Point mutations in a nanobody designed against a YlxR family protein

The target was a YlxR family protein from Actinomycetes: MSTVVRTCIGCRERAAKIALVRVVSVPVNNSFELLVDQAGTQLGRGAYIHPAEQCLKAAITRKAFGRALRIEGRVNADALEVWLQQQRPGTHDQVESP

The starting nanobody, numbered sequentially along its chain, was: QVQLVESGGGLVQAGGSLRLSCAVSGRLSSRYGRGWFRQAPGKEREFVAGISHDGDTTYVADSAKGRFTISRDNAKNSVYLQMDSLKPEDTALYYCAAIPVYNPQLLRQERFYQYWGQGTQVTVSS

All structures and changes in binding reported here were predicted by computation, not measured.

The first round introduced R111Q in CDR3 of the binder, where arginine had rested against the target's loop residue Q42 and hydrogen-bonded to it. The mutation was predicted to make the nanobody bind better. Glutamine kept the contact with Q42 but not the hydrogen bond. The contacts did not explain the gain, although a shorter, neutral side chain may have been easier to accommodate there. R111Q was carried forward.

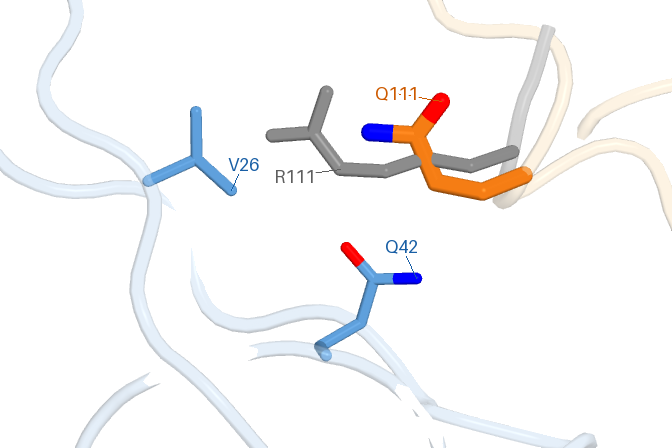
R111Q with target residues V26 and Q42, showing the old side chain in gray, the new one in orange and the target's residues in blue. Only one of the repeated predictions is pictured each time, with dashes for its possible hydrogen bonds; the text counts only contacts that most of the models share.

The second round tested Y115Q, replacing a CDR3 tyrosine that lay against Q86 on the target's helical surface. Carrying this mutation, the binder formed a far weaker predicted interaction than the best design so far. Glutamine only grazed the target's Q86 and Q87. Binder residues V101 and Q114 gained contacts, but P100 left the target's W83, and the backbones of Y102 and N103 lost their hydrogen bonds to its E33. The broad ring had probably helped to seat the whole loop, and it was retained.

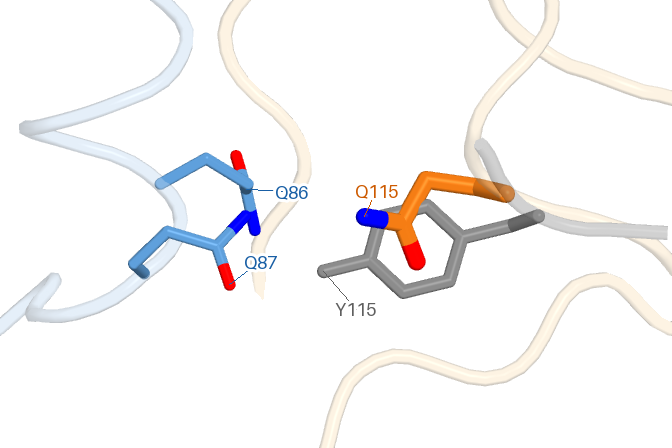
Y115Q with target residues Q86 and Q87.

In the third round, Y102N replaced a CDR3 tyrosine that touched the target's D78 and hydrogen-bonded through its backbone to the strand residue E33. The modelled complex remained about as stable as before. Asparagine made no consistent contact, while the binder's V101 lost touch with the target's L35 and its N103 lost the backbone bond to E33. The ring and these bonds therefore seemed dispensable, but the mutation offered no advantage and was not adopted.

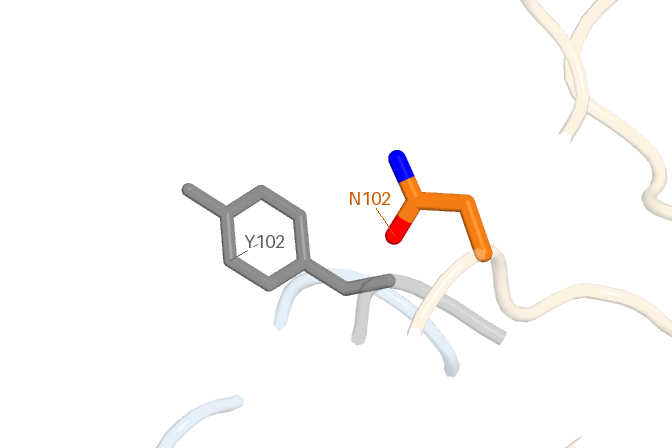
Y102N, with the old binder superimposed on the new pose and no target residue near enough to be drawn.

The fourth round made V101R in CDR3, where the binder's valine had sat against L35 on a target strand. In the model, this appeared to leave the nanobody much worse at binding. Arginine formed a salt bridge with the target's D78 and touched V82, while the binder's Y102 shifted from D78 to L35 and A79, and the backbone bonds to E33 disappeared. The salt bridge apparently could not compensate for fitting a long side chain into a valine's space. Valine was kept.

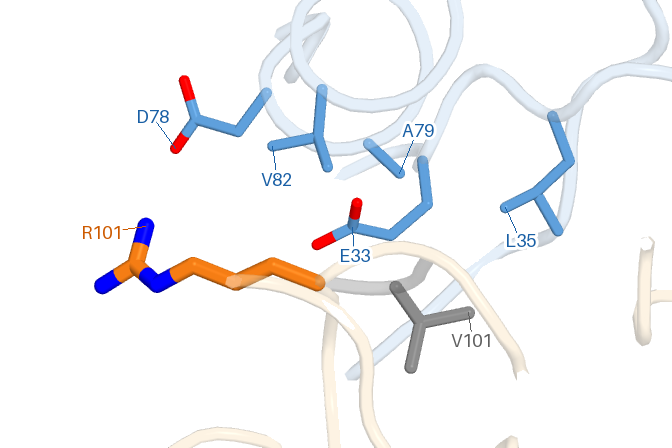
V101R with target residues E33, L35, D78, A79 and V82.

The fifth round, F112G, removed a CDR3 ring that had nestled among the target's strand residues V24, V26, L35 and V36, together with Q42. As a result, much of the predicted affinity was lost. Glycine scarcely reached L35, and the binder's P100 and Y102 took up contacts with the target's V82 as V101 and N103 lost theirs with the strands. Phenylalanine had probably anchored the loop by burying this hydrophobic patch, which glycine could not cover. The mutation was discarded.

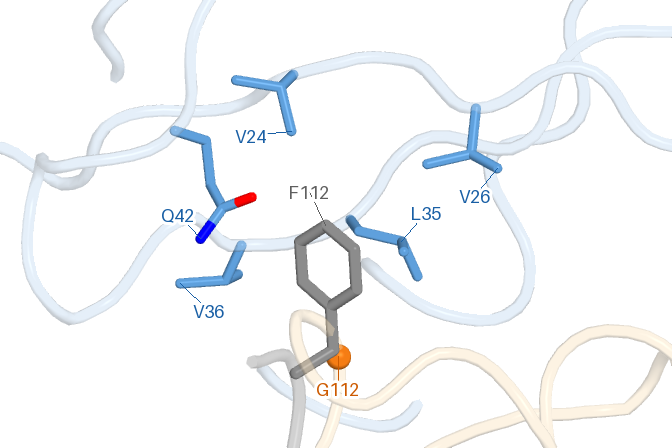
F112G with target residues V24, V26, L35, V36 and Q42.

The sixth round returned to the binder's valine beside target L35, this time with V101W. The mutation was predicted to make binding far worse. Tryptophan lay against the target's D78, A79 and V82 instead of L35, and the binder's Y102 and N103 again lost their backbone bonds to E33. Since a large aromatic residue fared as poorly as a long charged one, size was the likelier problem, and valine stayed.

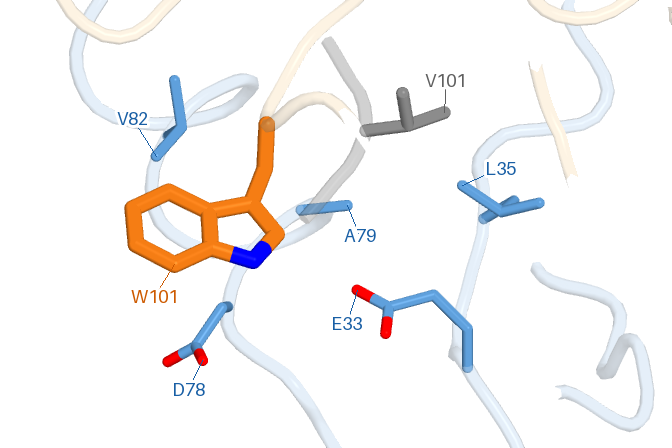
V101W with target residues E33, L35, D78, A79 and V82.

In the seventh round, Y115S put a small polar residue in place of the binder's ring against target Q86. The resulting interaction was computed to be much weaker than that of the best design so far. The nanobody could not be placed reliably on the target, so no new contacts could be assigned. Like glutamine, serine presumably lacked the flat surface that tyrosine offered, and it was not taken further.

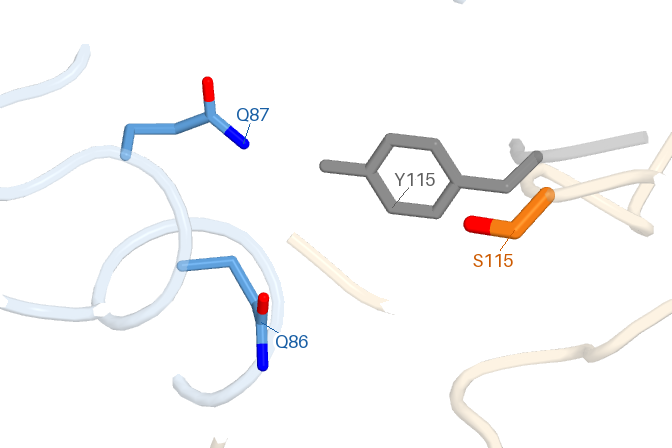
Y115S with target residues Q86 and Q87.

The eighth round moved to CDR1 with R31L, at an arginine that leaned on the target's helical V82. Owing to this mutation, the predicted complex weakened greatly. The binding pose became uncertain, leaving the cause unclear. Leucine might seem a natural partner for valine, but arginine's reach and polar tip may have mattered as well as its hydrocarbon stem. Arginine was retained.

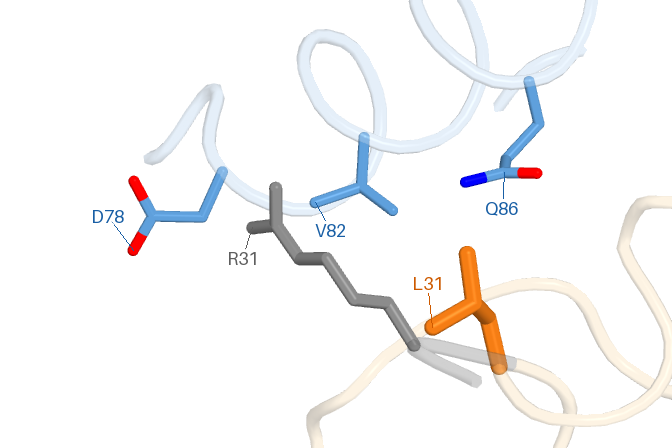
R31L with target residues D78, V82 and Q86.

The ninth round tested R27L, also in CDR1. This arginine had hydrogen-bonded through its backbone to the target's Q86 and through its side chain to the backbone of G90. In the model, the mutation left the nanobody worse at binding. Leucine preserved the bond to Q86 but could not donate one to G90, a plausible reason for the decline. CDR3 also shifted, gaining contact with the target's V82 while losing V101's contact with L35 and the backbone bonds to E33. The mutation was dropped.

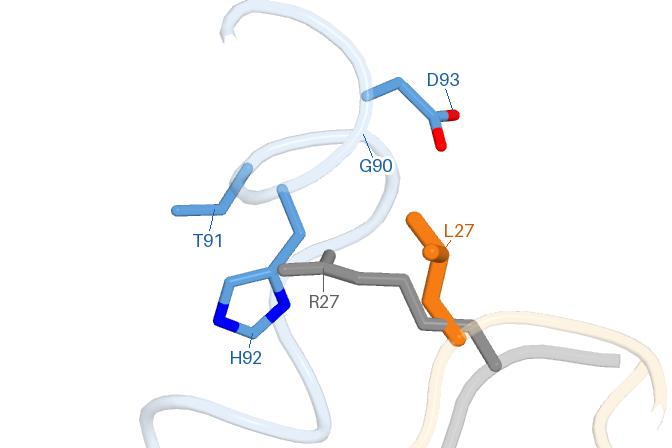
R27L with target residues G90, T91, H92 and D93.

In the tenth round, Q105W replaced a CDR3 glutamine that rested on the target's strand residue V28. Predicted affinity fell as a result. Tryptophan found no lasting contact, and the backbone bonds to target E33 were lost as the binder's Y102 met V82. The bulky ring apparently could not settle where the flexible glutamine had, so glutamine remained.

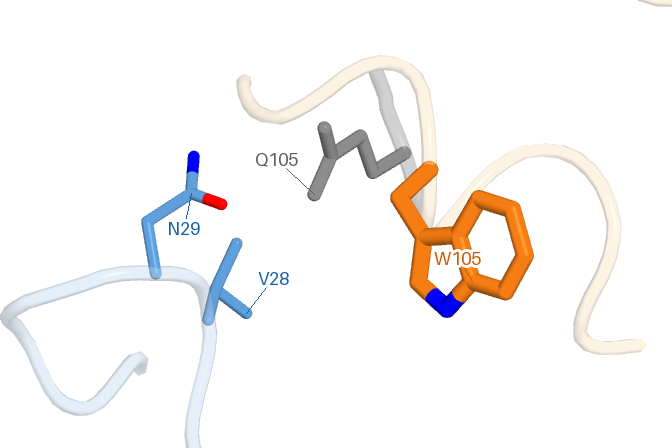
Q105W with target residues V28 and N29.

The eleventh round introduced Y102E, at the binder's tyrosine that touched target D78 and made a backbone bond to E33. The mutation was predicted to improve binding. Glutamate lay against the target's V82, close to the like charge of D78. The backbone bonds to E33 were lost, as were the contacts of binder V101 with L35 and of N103 with V28. These changes did not readily explain the gain, although reaching V82, which asparagine had not done, may have helped. Y102E joined R111Q in the best design so far.

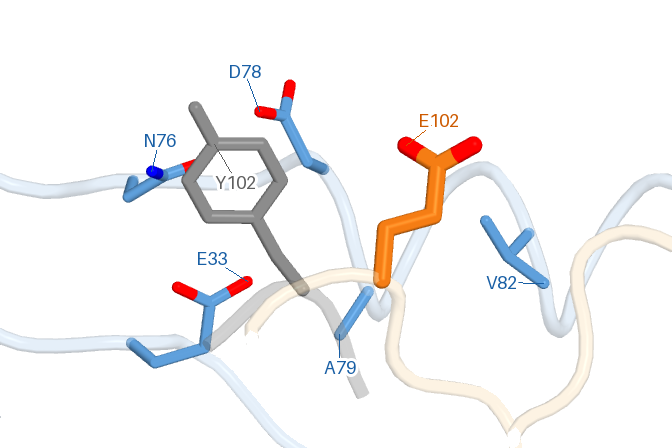
Y102E with target residues E33, N76, D78, A79 and V82.

The twelfth round made N103F, at a CDR3 asparagine that now only brushed the target's V28 and E33. With this mutation, the modelled interaction was far weaker than that of the best design so far. Phenylalanine settled on V28, and the binder's Q111 gained a hydrogen bond to Q42. However, its E102 left the target's V82, and its R31 lost a hydrogen bond to Q85 present in the parent design. Accommodating the ring may have drawn the binder off the helical surface, and asparagine was kept.

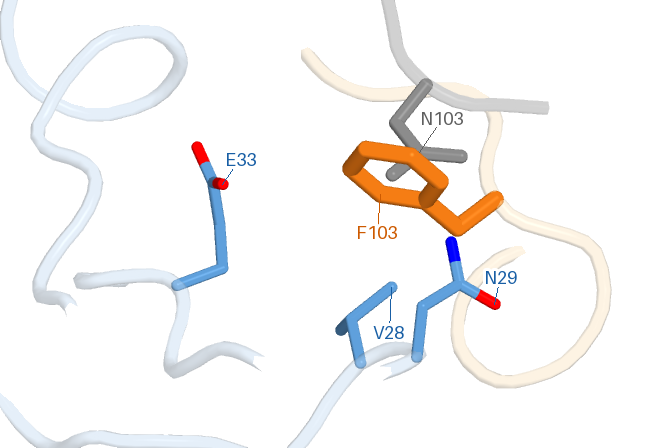
N103F with target residues V28, N29 and E33, the old binder superimposed on the new pose.

In the thirteenth round, Q114M replaced a CDR3 glutamine in marginal contact with the target's Q38, W83 and Q87. The computed complex weakened. Methionine fitted more closely, touching V36, Q38 and W83, so the contacts alone did not account for the result. A polar side chain may simply have suited this glutamine-lined edge better. The mutation was set aside.

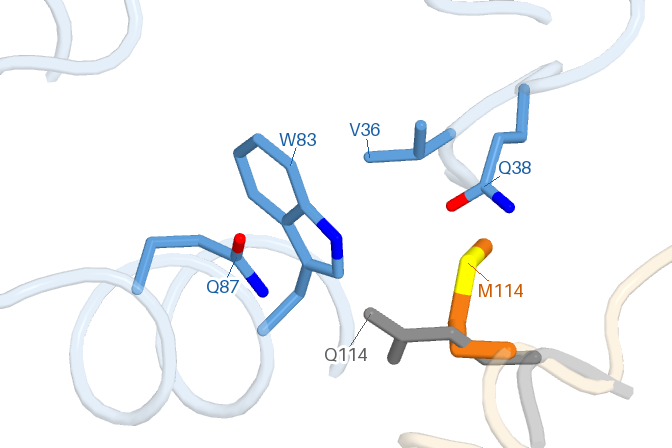
Q114M with target residues V36, Q38, W83 and Q87.

The fourteenth round tested R27I. In the best design so far, this CDR1 arginine hydrogen-bonded to the target's Q86 through its own backbone, and to the backbone of Q86 through its side chain. Isoleucine appeared in the model to leave the nanobody much worse at binding. No dependable pose emerged. Like leucine, it had no side-chain donor for the target's backbone, and its branching near the main chain may also have strained CDR1. Arginine stayed.

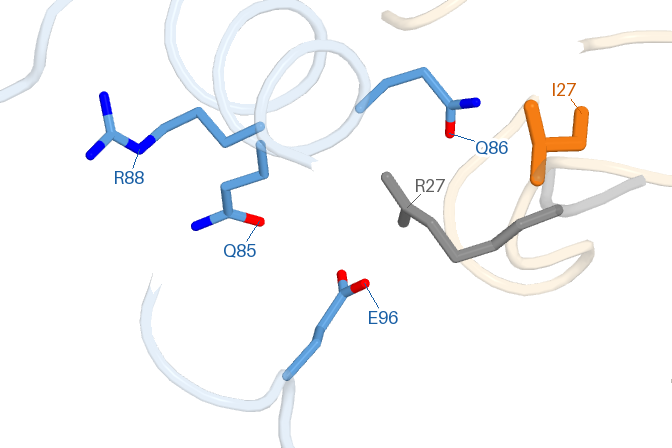
R27I with target residues Q85, Q86, R88 and E96, the variant superimposed on the earlier design's pose.

The fifteenth round made P100Y in CDR3, where proline lay against the target's helical W83. This produced a large loss of predicted affinity. The model could not settle on a binding arrangement. Proline both restricts the backbone and stacks well on aromatic rings, and the much larger tyrosine may have upset either role. It was not adopted.

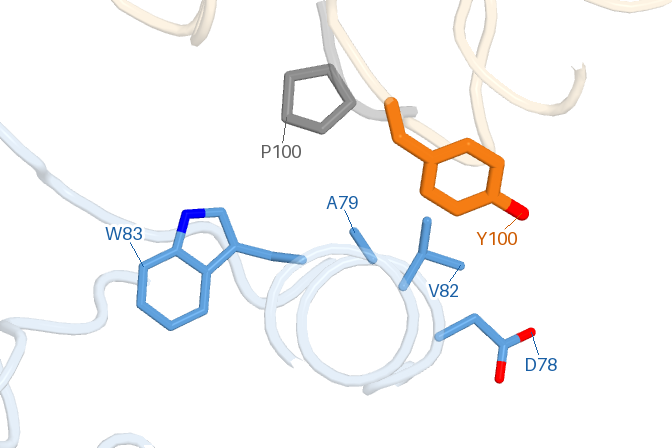
P100Y with target residues D78, A79, V82 and W83.

In the sixteenth round, R31K altered the CDR1 arginine that touched the target's V82 and hydrogen-bonded to Q85. The mutation was predicted to make the nanobody bind worse. Lysine kept the positive charge and the V82 contact but lost the hydrogen bond. Taken with the leucine result, this suggested that arginine's long reach and broad guanidinium group mattered beyond charge or hydrophobic contact alone. Arginine was again retained.

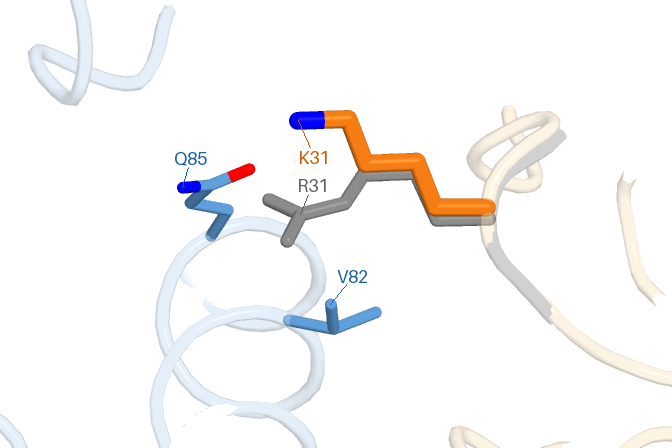
R31K with target residues V82 and Q85.

The seventeenth round tried P100I at the binder's proline against target W83. The variant's predicted interaction was far weaker than that of the best design so far. Its position on the target was too uncertain to interpret. With an aliphatic and an aromatic replacement faring alike, proline's compact shape or backbone constraint seemed more important than hydrophobicity, and it remained.

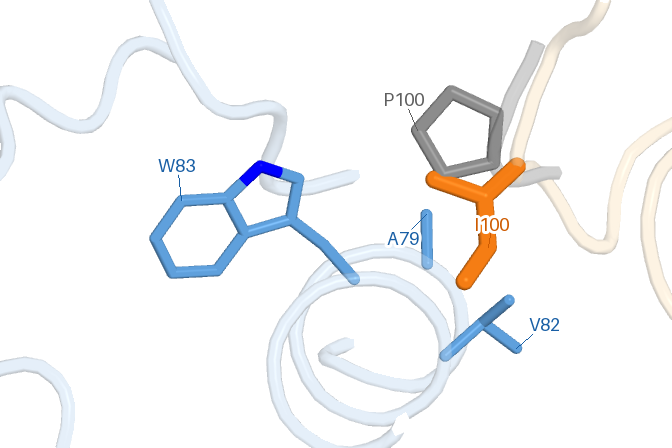
P100I with target residues A79, V82 and W83, the variant superimposed on the earlier design's pose.

The eighteenth round introduced V101L, at a binder valine that by then only skimmed the target's L35 and A79. The modelled complex weakened sharply. Leucine touched the same residues just as lightly, but although the binder's N103 regained target V28, R31 lost its bond to Q85 and E102 left V82. Every larger residue tried here had fared poorly, suggesting that valine's small, branched shape helped to position the loop. It was kept.

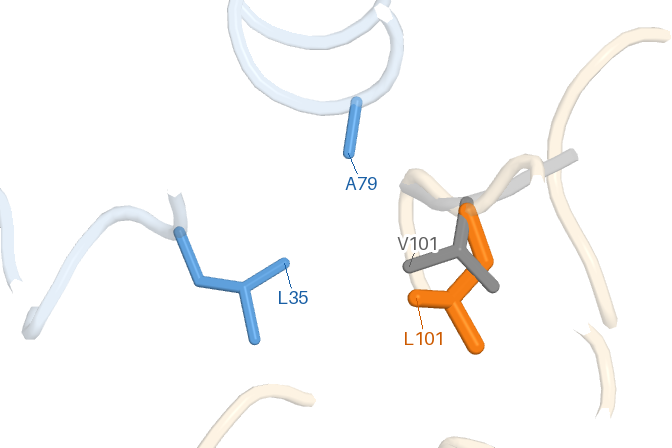
V101L with target residues L35 and A79.

In the nineteenth round, Y32V replaced a CDR1 tyrosine that spanned the target's V82 and Q86. In the model, this left the nanobody far worse at binding. Valine hardly reached V82 and lost Q86. New hydrogen bonds, from binder Q114 to target Q38 and W83 and from Y115 to Q87, apparently did not make up for the ring's coverage of the helical surface. The mutation was not carried forward.

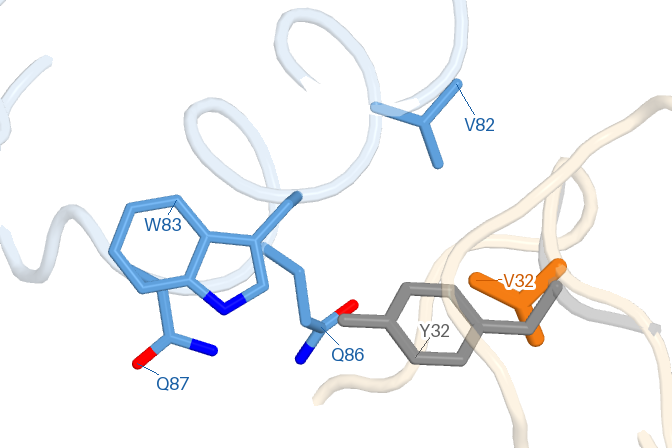
Y32V with target residues V82, W83, Q86 and Q87.

The best design overall carried R111Q and Y102E. It had a confidently modelled interface and was predicted to bind far better than the starting nanobody. Its sequence was: QVQLVESGGGLVQAGGSLRLSCAVSGRLSSRYGRGWFRQAPGKEREFVAGISHDGDTTYVADSAKGRFTISRDNAKNSVYLQMDSLKPEDTALYYCAAIPVENPQLLRQEQFYQYWGQGTQVTVSS

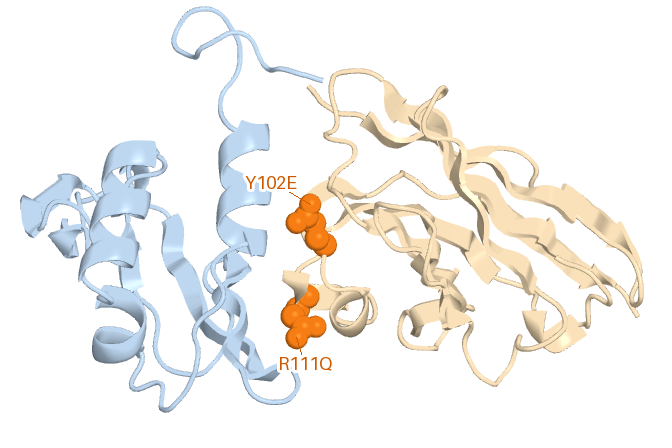
The whole final complex, with the target in pale blue, the binder in pale orange and the side chains that differ from the start as orange spheres.

The predictions favored a binder that gripped both the target's hydrophobic strands and its helical surface. On the strands, they favored the large ring of binder F112 over V24, V26, L35 and V36, with L106 nearby against V28, E33 and L35, and the polar Q105 touching V28 and hydrogen-bonding to N29. On the helical side, they favored tyrosines at binder positions 32 and 115 against the target's V82 and Q86, proline at 100 against W83, and arginines at 27 and 31 to hydrogen-bond with the backbone of Q86 and with Q85. Glutamine was preferred to arginine at binder position 111, and glutamate to tyrosine at 102, although neither gain was fully explained.

The predictions disfavored shrinking the binder's rings at 32, 112 and 115, replacing P100 or the CDR1 arginines, enlarging V101, and placing hydrophobic residues at the polar positions 103, 105 and 114. An added salt bridge or closer local contact was no guarantee of better predicted binding, particularly when the surrounding loop shifted to accommodate it.